Engineer: The target is the chromosome segregation protein ScpB from Pseudomonadota: MAKDRPAAQLDRELPDLPPELRWREWMRRIEAVLFASASPVPRDDLARVVGQGASVDLLVEDLAADLEGRAFEIAQVAGGWMFRTRATYAPAIRAAADVGDQLLDLSEFDVAVLAAIAYHQPITRDGLKDIFGKEISRDLIGRLHARGLIGTGPRSPRRGAPYTFVTTEQFLVAFGLESLRDLPDREQLVDAGVMGVPDQVVCSQQA

The starting nanobody, numbered sequentially like the target: QVQLQESGGGLVQAGGSLRLSCAASGNTFSKYVYGWYRQAPGKEREFVAAIGTSGSTNYADSVKGRFTISRDNAKNTVYLQMNSLKPEDTAVYYCASLRNGYWGQGTQVTVSS

Here is the predicted structure of the unmutated complex.
Amino acid sequence: MAKDRPAAQLDRELPDLPPELRWREWMRRIEAVLFASASPVPRDDLARVVGQGASVDLLVEDLAADLEGRAFEIAQVAGGWMFRTRATYAPAIRAAADVGDQLLDLSEFDVAVLAAIAYHQPITRDGLKDIFGKEISRDLIGRLHARGLIGTGPRSPRRGAPYTFVTTEQFLVAFGLESLRDLPDREQLVDAGVMGVPDQVVCSQQA
Amino acid sequence: QVQLQESGGGLVQAGGSLRLSCAASGNTFSKYVYGWYRQAPGKEREFVAAIGTSGSTNYADSVKGRFTISRDNAKNTVYLQMNSLKPEDTAVYYCASLRNGYWGQGTQVTVSS
Repeated sequence: MAKDRPAAQLDRELPDLPPELRWREWMRRIEAVLFASASPVPRDDLARVVGQGASVDLLVEDLAADLEGRAFEIAQVAGGWMFRTRATYAPAIRAAADVGDQLLDLSEFDVAVLAAIAYHQPITRDGLKDIFGKEISRDLIGRLHARGLIGTGPRSPRRGAPYTFVTTEQFLVAFGLESLRDLPDREQLVDAGVMGVPDQVVCSQQA
Repeated sequence: QVQLQESGGGLVQAGGSLRLSCAASGNTFSKYVYGWYRQAPGKEREFVAAIGTSGSTNYADSVKGRFTISRDNAKNTVYLQMNSLKPEDTAVYYCASLRNGYWGQGTQVTVSS
């Protein structure tokens, strides 16, 4: 809880540093914020910790160049930036955690349903039934929801006002997508969900 | 290591144009963000413009619309095209790669009224 006095505002402009040192300090601030975050950090959030005229995009470019050869990189996903381990090291991470397929634990059919939601959202369970020719179980929807991959969208205007489903920010993170416009075709998305993209691990959050 | 050398400064009348060049030596030019900074007499060095590895740019408000930064990775060179120059643009102009602390020696630009 805050005390009676307002907290000191962050010194964004760094007037006590020589101008030539400010860029590296702003880079370090961005690095710290990305390291502390479990979610992609939007440009506006990063802008709050650097000088008002500084380009977040250019600071991130220089920071990303510093990470060449490291086990992790900066990814631009879900409209923001985050640290992510390089895919090359996924087997080592799994071995250290003593788990096989750790992130999604979803069947091929589960991922196919997730893809249908991504392409047709907002969509109801009846809408999904129409696509697949069979009823989609509550347990399957529950698994997708529990992993944070889908959420509730606007209620349908149809009789009974059934809930619709939409994908979440976490869906974009899990599949390494900047936005829904970057969705590959359904077969490619299913393959990515089963084989590759979930093996990358967000490296940062210590909460 | 990268060494930076500016050229193209000089005396010009208000309203005129100059093009500054910054030649970089070293094998890693294409990896870096480069910028132009300037220092007028009695003032702190200030940001003018920067250009990223993908060609993204950023400009100080005081020069937007008048100055254009560009780069030629084949020639390891960064440029600053300065149009519609004003006396307040008079300064020593420095090229920099600030991530690594590399600076040029500077080139004088003087704009007469």

Analyst: Every structure and outcome here is computed, and none has experimental support.

Engineer: Binder N58 in CDR2 hydrogen-bonds to the backbone of target G53 and rests against target S55. Would switching to N58I improve our hit?

Analyst: No, it's a predicted setback. Isoleucine contacts target A54, S55 and L58, but the G53 bond disappears, as does one from binder S54 to target E61. Extra packing apparently can't replace them.

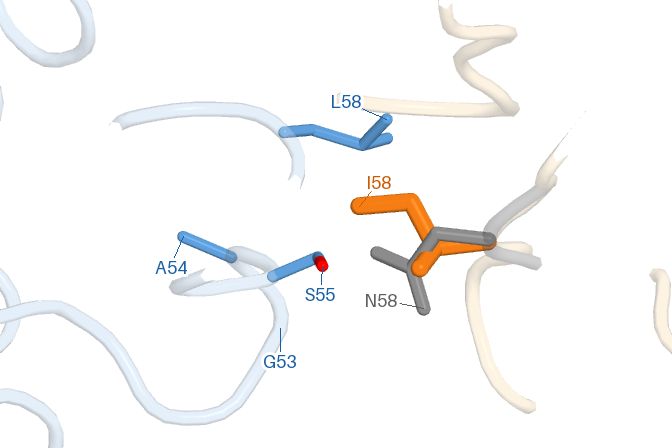
N58I beside target G53, A54, S55 and L58, with the old side chain gray, the new one orange and the target blue. Only one of the repeated predictions is pictured each time, with dashes for its possible hydrogen bonds; the discussion ignores those that don't recur across predictions.

Engineer: Binder N100 in CDR3 has no stable target contact. Does N100G weaken or strengthen binding?

Analyst: It strengthens predicted binding, so this candidate becomes the parent sequence. The glycine backbone hydrogen-bonds to target R24, and binder R99 gains a salt bridge with target D62. Removing the side chain may let the loop settle closer.

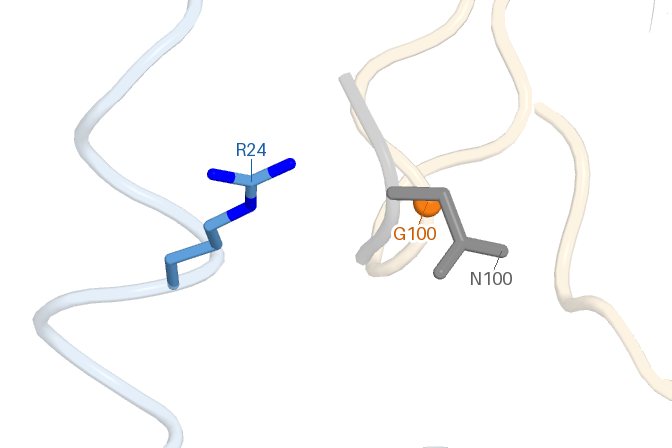
N100G near target R24.

Engineer: Binder Y32 in CDR1 only grazes target D62. What does Y32R do to binding?

Analyst: Predicted binding is about unchanged, so we keep tyrosine. Arginine also just grazes D62, forming no salt bridge. Binder K31 gains packing against target E68 and binder R99 a hydrogen bond to the D62 backbone, without evident benefit.

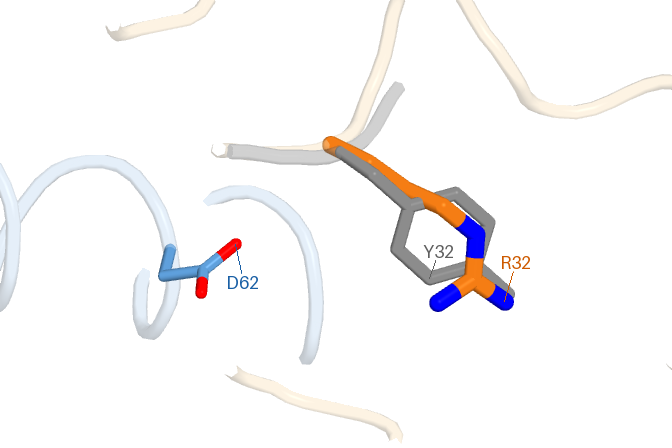
Y32R near target D62.

Engineer: Binder L98 in CDR3 lies against target W23. Does L98R make a better binder?

Analyst: No, a far worse one in the predictions. Arginine still contacts W23, but binder V33 shifts from W23 to target L58, and binder R99 loses its salt bridge and backbone hydrogen bond with target D62. The broad guanidinium group may unsettle its neighbors.

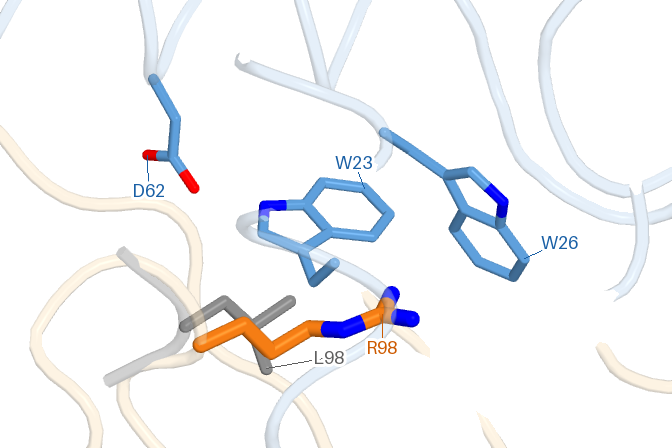
L98R with target W23, W26 and D62.

Engineer: Back at binder Y32, with its light touch on target D62, does Y32N retain, exceed or fall short of the parent sequence's binding?

Analyst: It's predicted to fall short. Asparagine hardly reaches D62 either, and binder V33 loses contact with target W23. Since arginine is tolerated, a long side chain may help support CDR1.

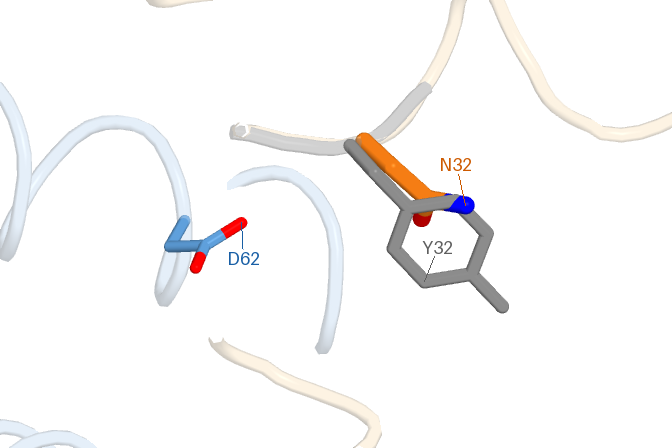
Y32N near target D62.

Engineer: Binder G100 hydrogen-bonds to target R24 through its backbone. Would trading the parent sequence for G100W be an improvement?

Analyst: No, a large predicted setback. That bond survives, but binder R99 loses its salt bridge and its own backbone's bond with target D62, gaining only a bond to the D62 backbone. The bulky ring probably pushes R99 out of position.

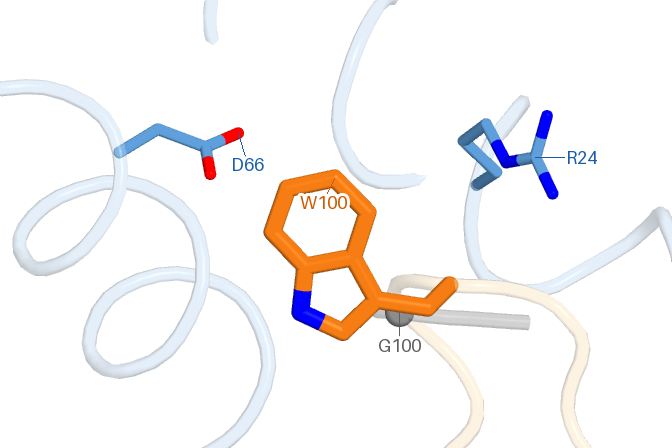
G100W with target R24 and D66.

Engineer: Binder G52 in CDR2 brushes target L58 and E61. Does G52H weaken or strengthen binding?

Analyst: It sharply weakens predicted binding. No reliable binding arrangement emerges, so there are no new contacts to describe. There may be too little room for a ring beside this target helix.

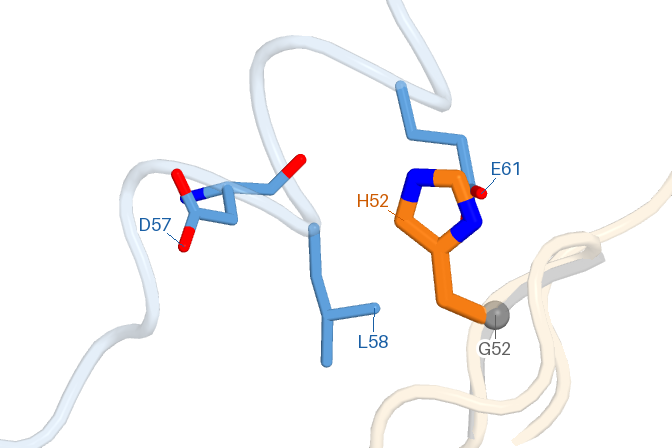
G52H laid onto the earlier design's pose, with target D57, L58 and E61.

Engineer: Binder G101 in CDR3 makes only glancing contact with target R24. What consequence does G101W have?

Analyst: Modelled binding becomes much weaker. Tryptophan still scarcely meets R24. Binder Y32 picks up target A65, while binder R99 loses A65 along with its salt bridge and backbone bond to target D62. Bulk here seems to distort the loop.

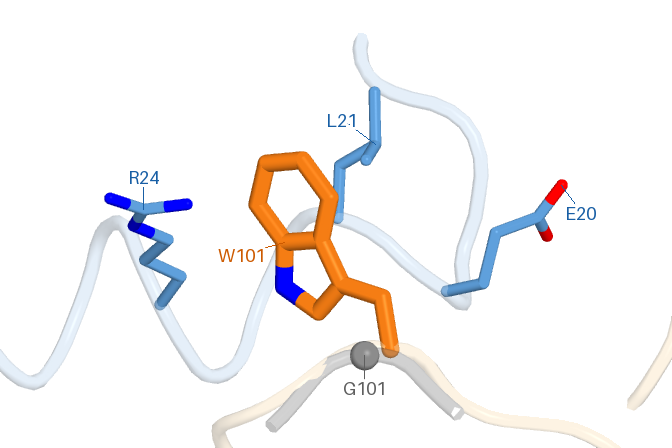
G101W with target E20, L21 and R24.

Engineer: Binder V33 in CDR1 nestles against target W23 and D62, its backbone hydrogen-bonding to D62. Does V33F make a better binder?

Analyst: No, it's predicted to be far worse, and its placement on the target is uncertain. Phenylalanine keeps the hydrophobic character but is probably too large for the space between these target helices.

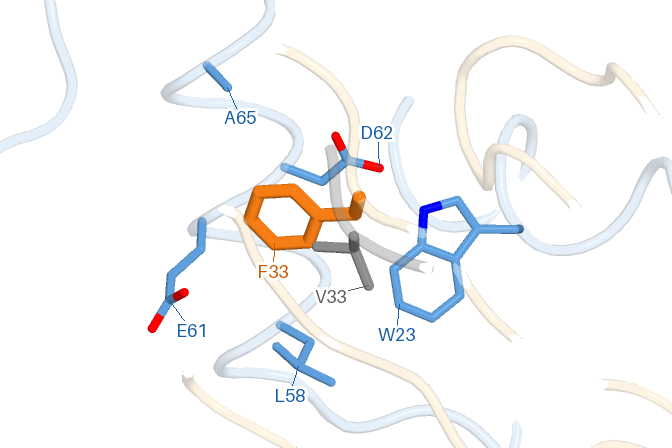
V33F with target W23, L58, E61, D62 and A65.

Engineer: Take that same valine, against target W23 and D62. Does V33G retain, exceed or fall short of the parent sequence?

Analyst: It falls far short in the predictions, again without a dependable pose. Glycine would remove the packing and loosen the backbone. With phenylalanine also faring badly, the site seems to need a closely matched size.

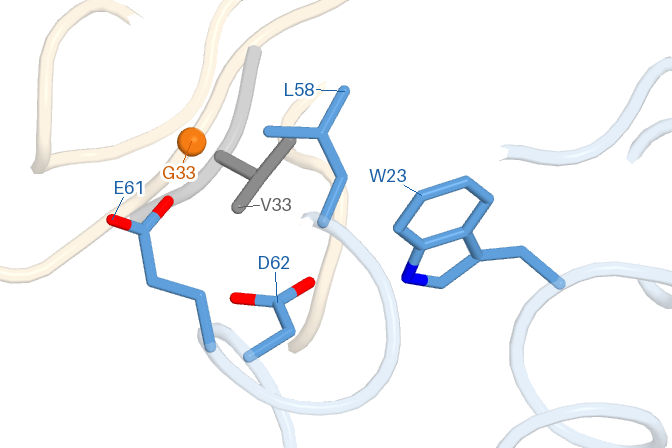
V33G laid onto the earlier design's pose, with target W23, L58, E61 and D62.

Engineer: Returning to binder L98, which rests on target W23, would adopting L98K improve our hit?

Analyst: No, it's a lateral change in the predictions, so leucine stays. Lysine still lies against W23, although binder V33 loses its contact there. Positive charge alone therefore can't explain the arginine result. Lysine's slimmer end may fit more easily, leaving binder R99 undisturbed.

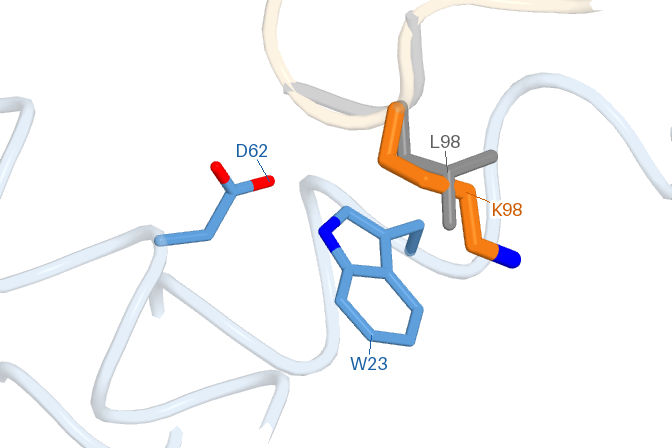
L98K with target W23 and D62.

Engineer: Binder S56 in CDR2 just skims target L58. Does S56I weaken or strengthen binding?

Analyst: It strengthens modelled binding and joins N100G in the parent sequence. Isoleucine now packs against L58, probably covering hydrophobic surface that the small, polar serine leaves exposed.

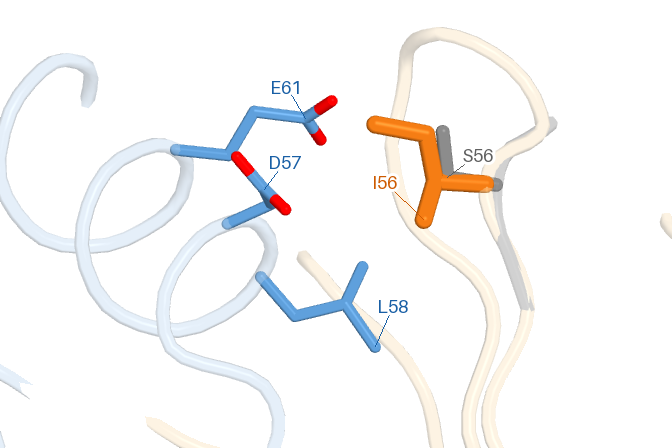
S56I with target D57, L58 and E61.

Engineer: Binder T53 in CDR2 hydrogen-bonds to target E61 through both backbone and side chain. What effect does T53I have?

Analyst: Predicted binding becomes stronger, and the mutation carries forward. The backbone bond remains and the side-chain bond goes, so the hydroxyl appears dispensable. The contacts don't explain the gain.

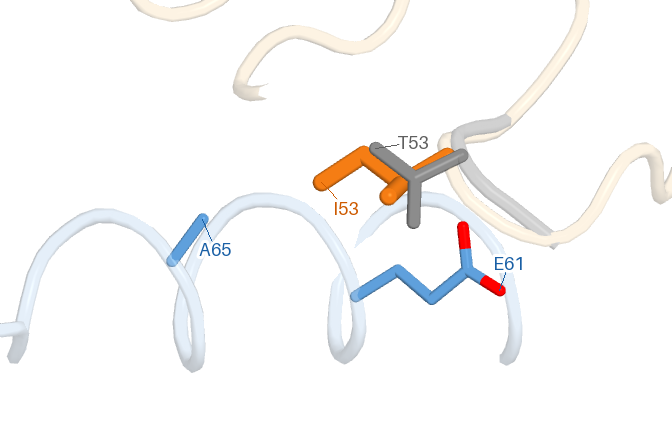
T53I with target E61 and A65.

Engineer: In this parent sequence, binder G100 only brushes target R24. Does G100A make a better binder?

Analyst: No, it's predicted to be no different, and glycine stays. Alanine makes no lasting target contact. Alongside asparagine and tryptophan, that suggests smallness matters more here than touching R24.

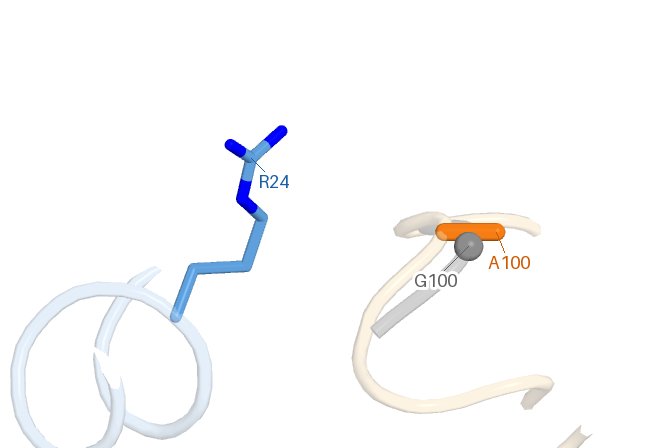
G100A near target R24.

Engineer: Binder R99 in CDR3 contacts target M27, D62, A65 and D66, forms salt bridges with both aspartates, and bonds through its backbone to target R24 and D62. Does R99K retain, exceed or fall short of that binding?

Analyst: It falls short, as modelled. Lysine keeps both salt bridges and bonds to the D62 backbone, but loses the A65 contact and both bonds from its own backbone. Charge alone seems insufficient, and arginine's reach and flat head probably fit better.

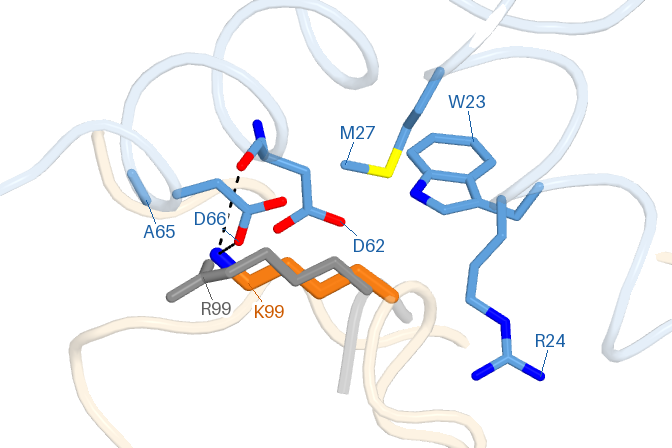
R99K with target W23, R24, M27, D62, A65 and D66.

Engineer: Binder V33 still sits against target W23 and D62. Would replacing the parent sequence with V33H be an improvement?

Analyst: No, a major predicted setback, with no trustworthy pose. Histidine is larger and more polar than valine, which fits the idea of a snug site suited to a compact hydrophobic side chain.

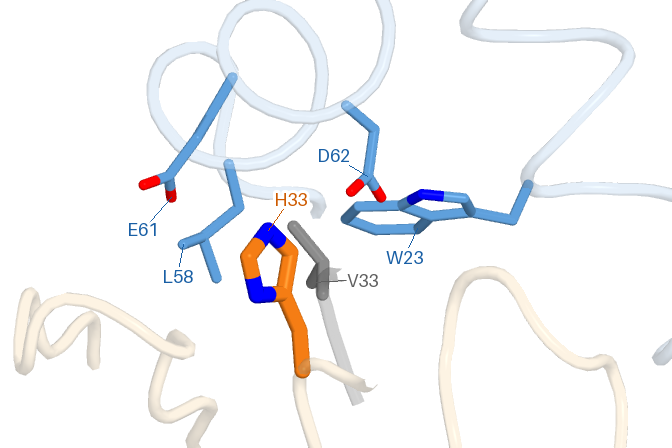
V33H with target W23, L58, E61 and D62.

Engineer: Binder G52 remains in light contact with target L58 and E61. Does G52N weaken or strengthen binding?

Analyst: It greatly weakens expected binding, and again no convincing complex forms. Asparagine fares badly just as histidine does, so this spot may lack room for a side chain or need a backbone shape that glycine allows.

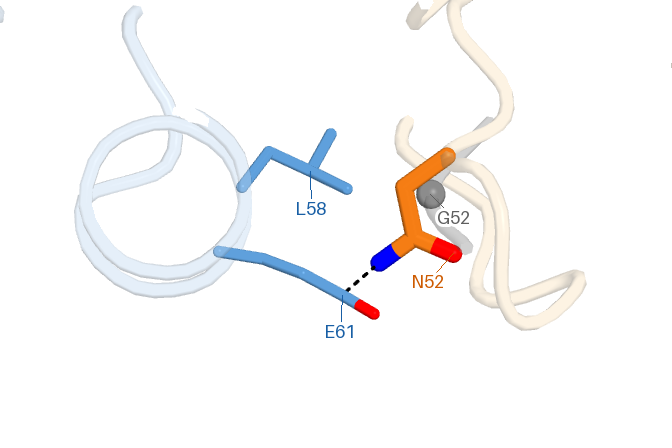
G52N with target L58 and E61.

Engineer: Binder I53 holds target E61 by a backbone hydrogen bond. What consequence does I53E have?

Analyst: Essentially none for predicted binding, so isoleucine stays. The backbone bond persists despite the like charges. Binder V33, I56 and L98 gain contacts with target L58, D57 and P19 respectively, while binder R99 loses its backbone bond to target D62 and binder W103 leaves target E20. Glutamate's tolerance argues against hydrophobicity as the reason isoleucine helps.

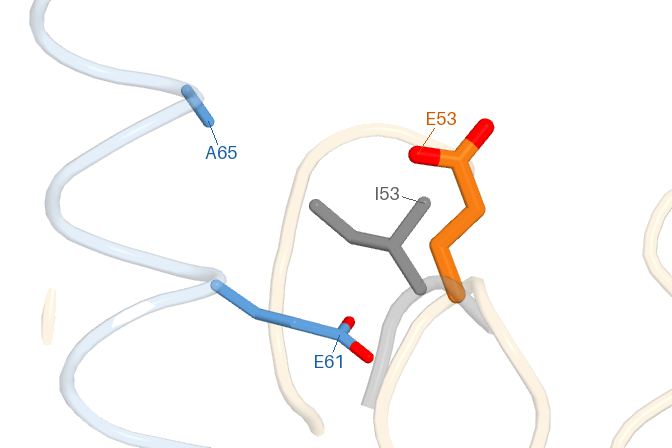
I53E with target E61 and A65.

Engineer: Which candidate is best overall?

Analyst: The one carrying N100G, S56I and T53I. Its modelled interface is confident, and its predicted binding is far better than the start's: QVQLQESGGGLVQAGGSLRLSCAASGNTFSKYVYGWYRQAPGKEREFVAAIGISGITNYADSVKGRFTISRDNAKNTVYLQMNSLKPEDTAVYYCASLRGGYWGQGTQVTVSS

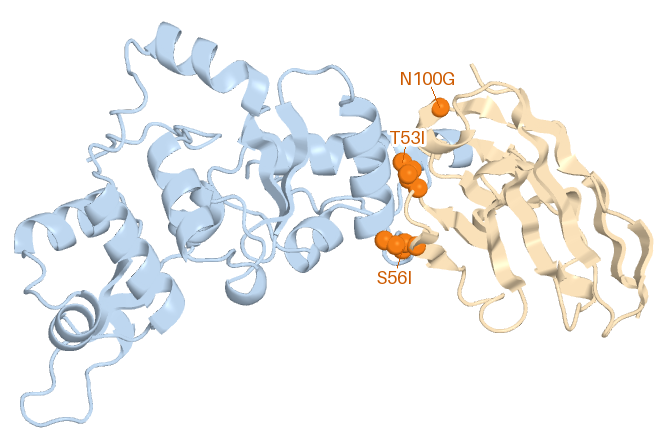
The final complex, with the target pale blue, the binder pale orange and the side chains that differ from the start as orange spheres.

Engineer: What does this target want from a binder?

Analyst: The predictions favor arginine at binder 99, spanning target M27 and A65 and pairing with acidic D62 and D66. They favor valine at binder 33 against target W23 and D62, with leucine or lysine at binder 98 also on W23.

In CDR2, they favor hydrophobic I56 on target L58 and polar N58 bonding to the target's G53 backbone. Binder 53 and S54 hydrogen-bond to target E61, with isoleucine or glutamate preferred to threonine at 53. Other modelled contacts, never mutated, pair binder K31 with target E68, and the framework's E44, R45 and W103 with target R22, P19 and E20.

The predictions also favor glycine at binder 52, glycine or alanine at 100, and tyrosine or arginine over asparagine at 32. They argue against rings or glycine at 33, arginine at 98, and tryptophan at 100 or 101, where bulk appears to loosen the hold of binder R99 on target D62.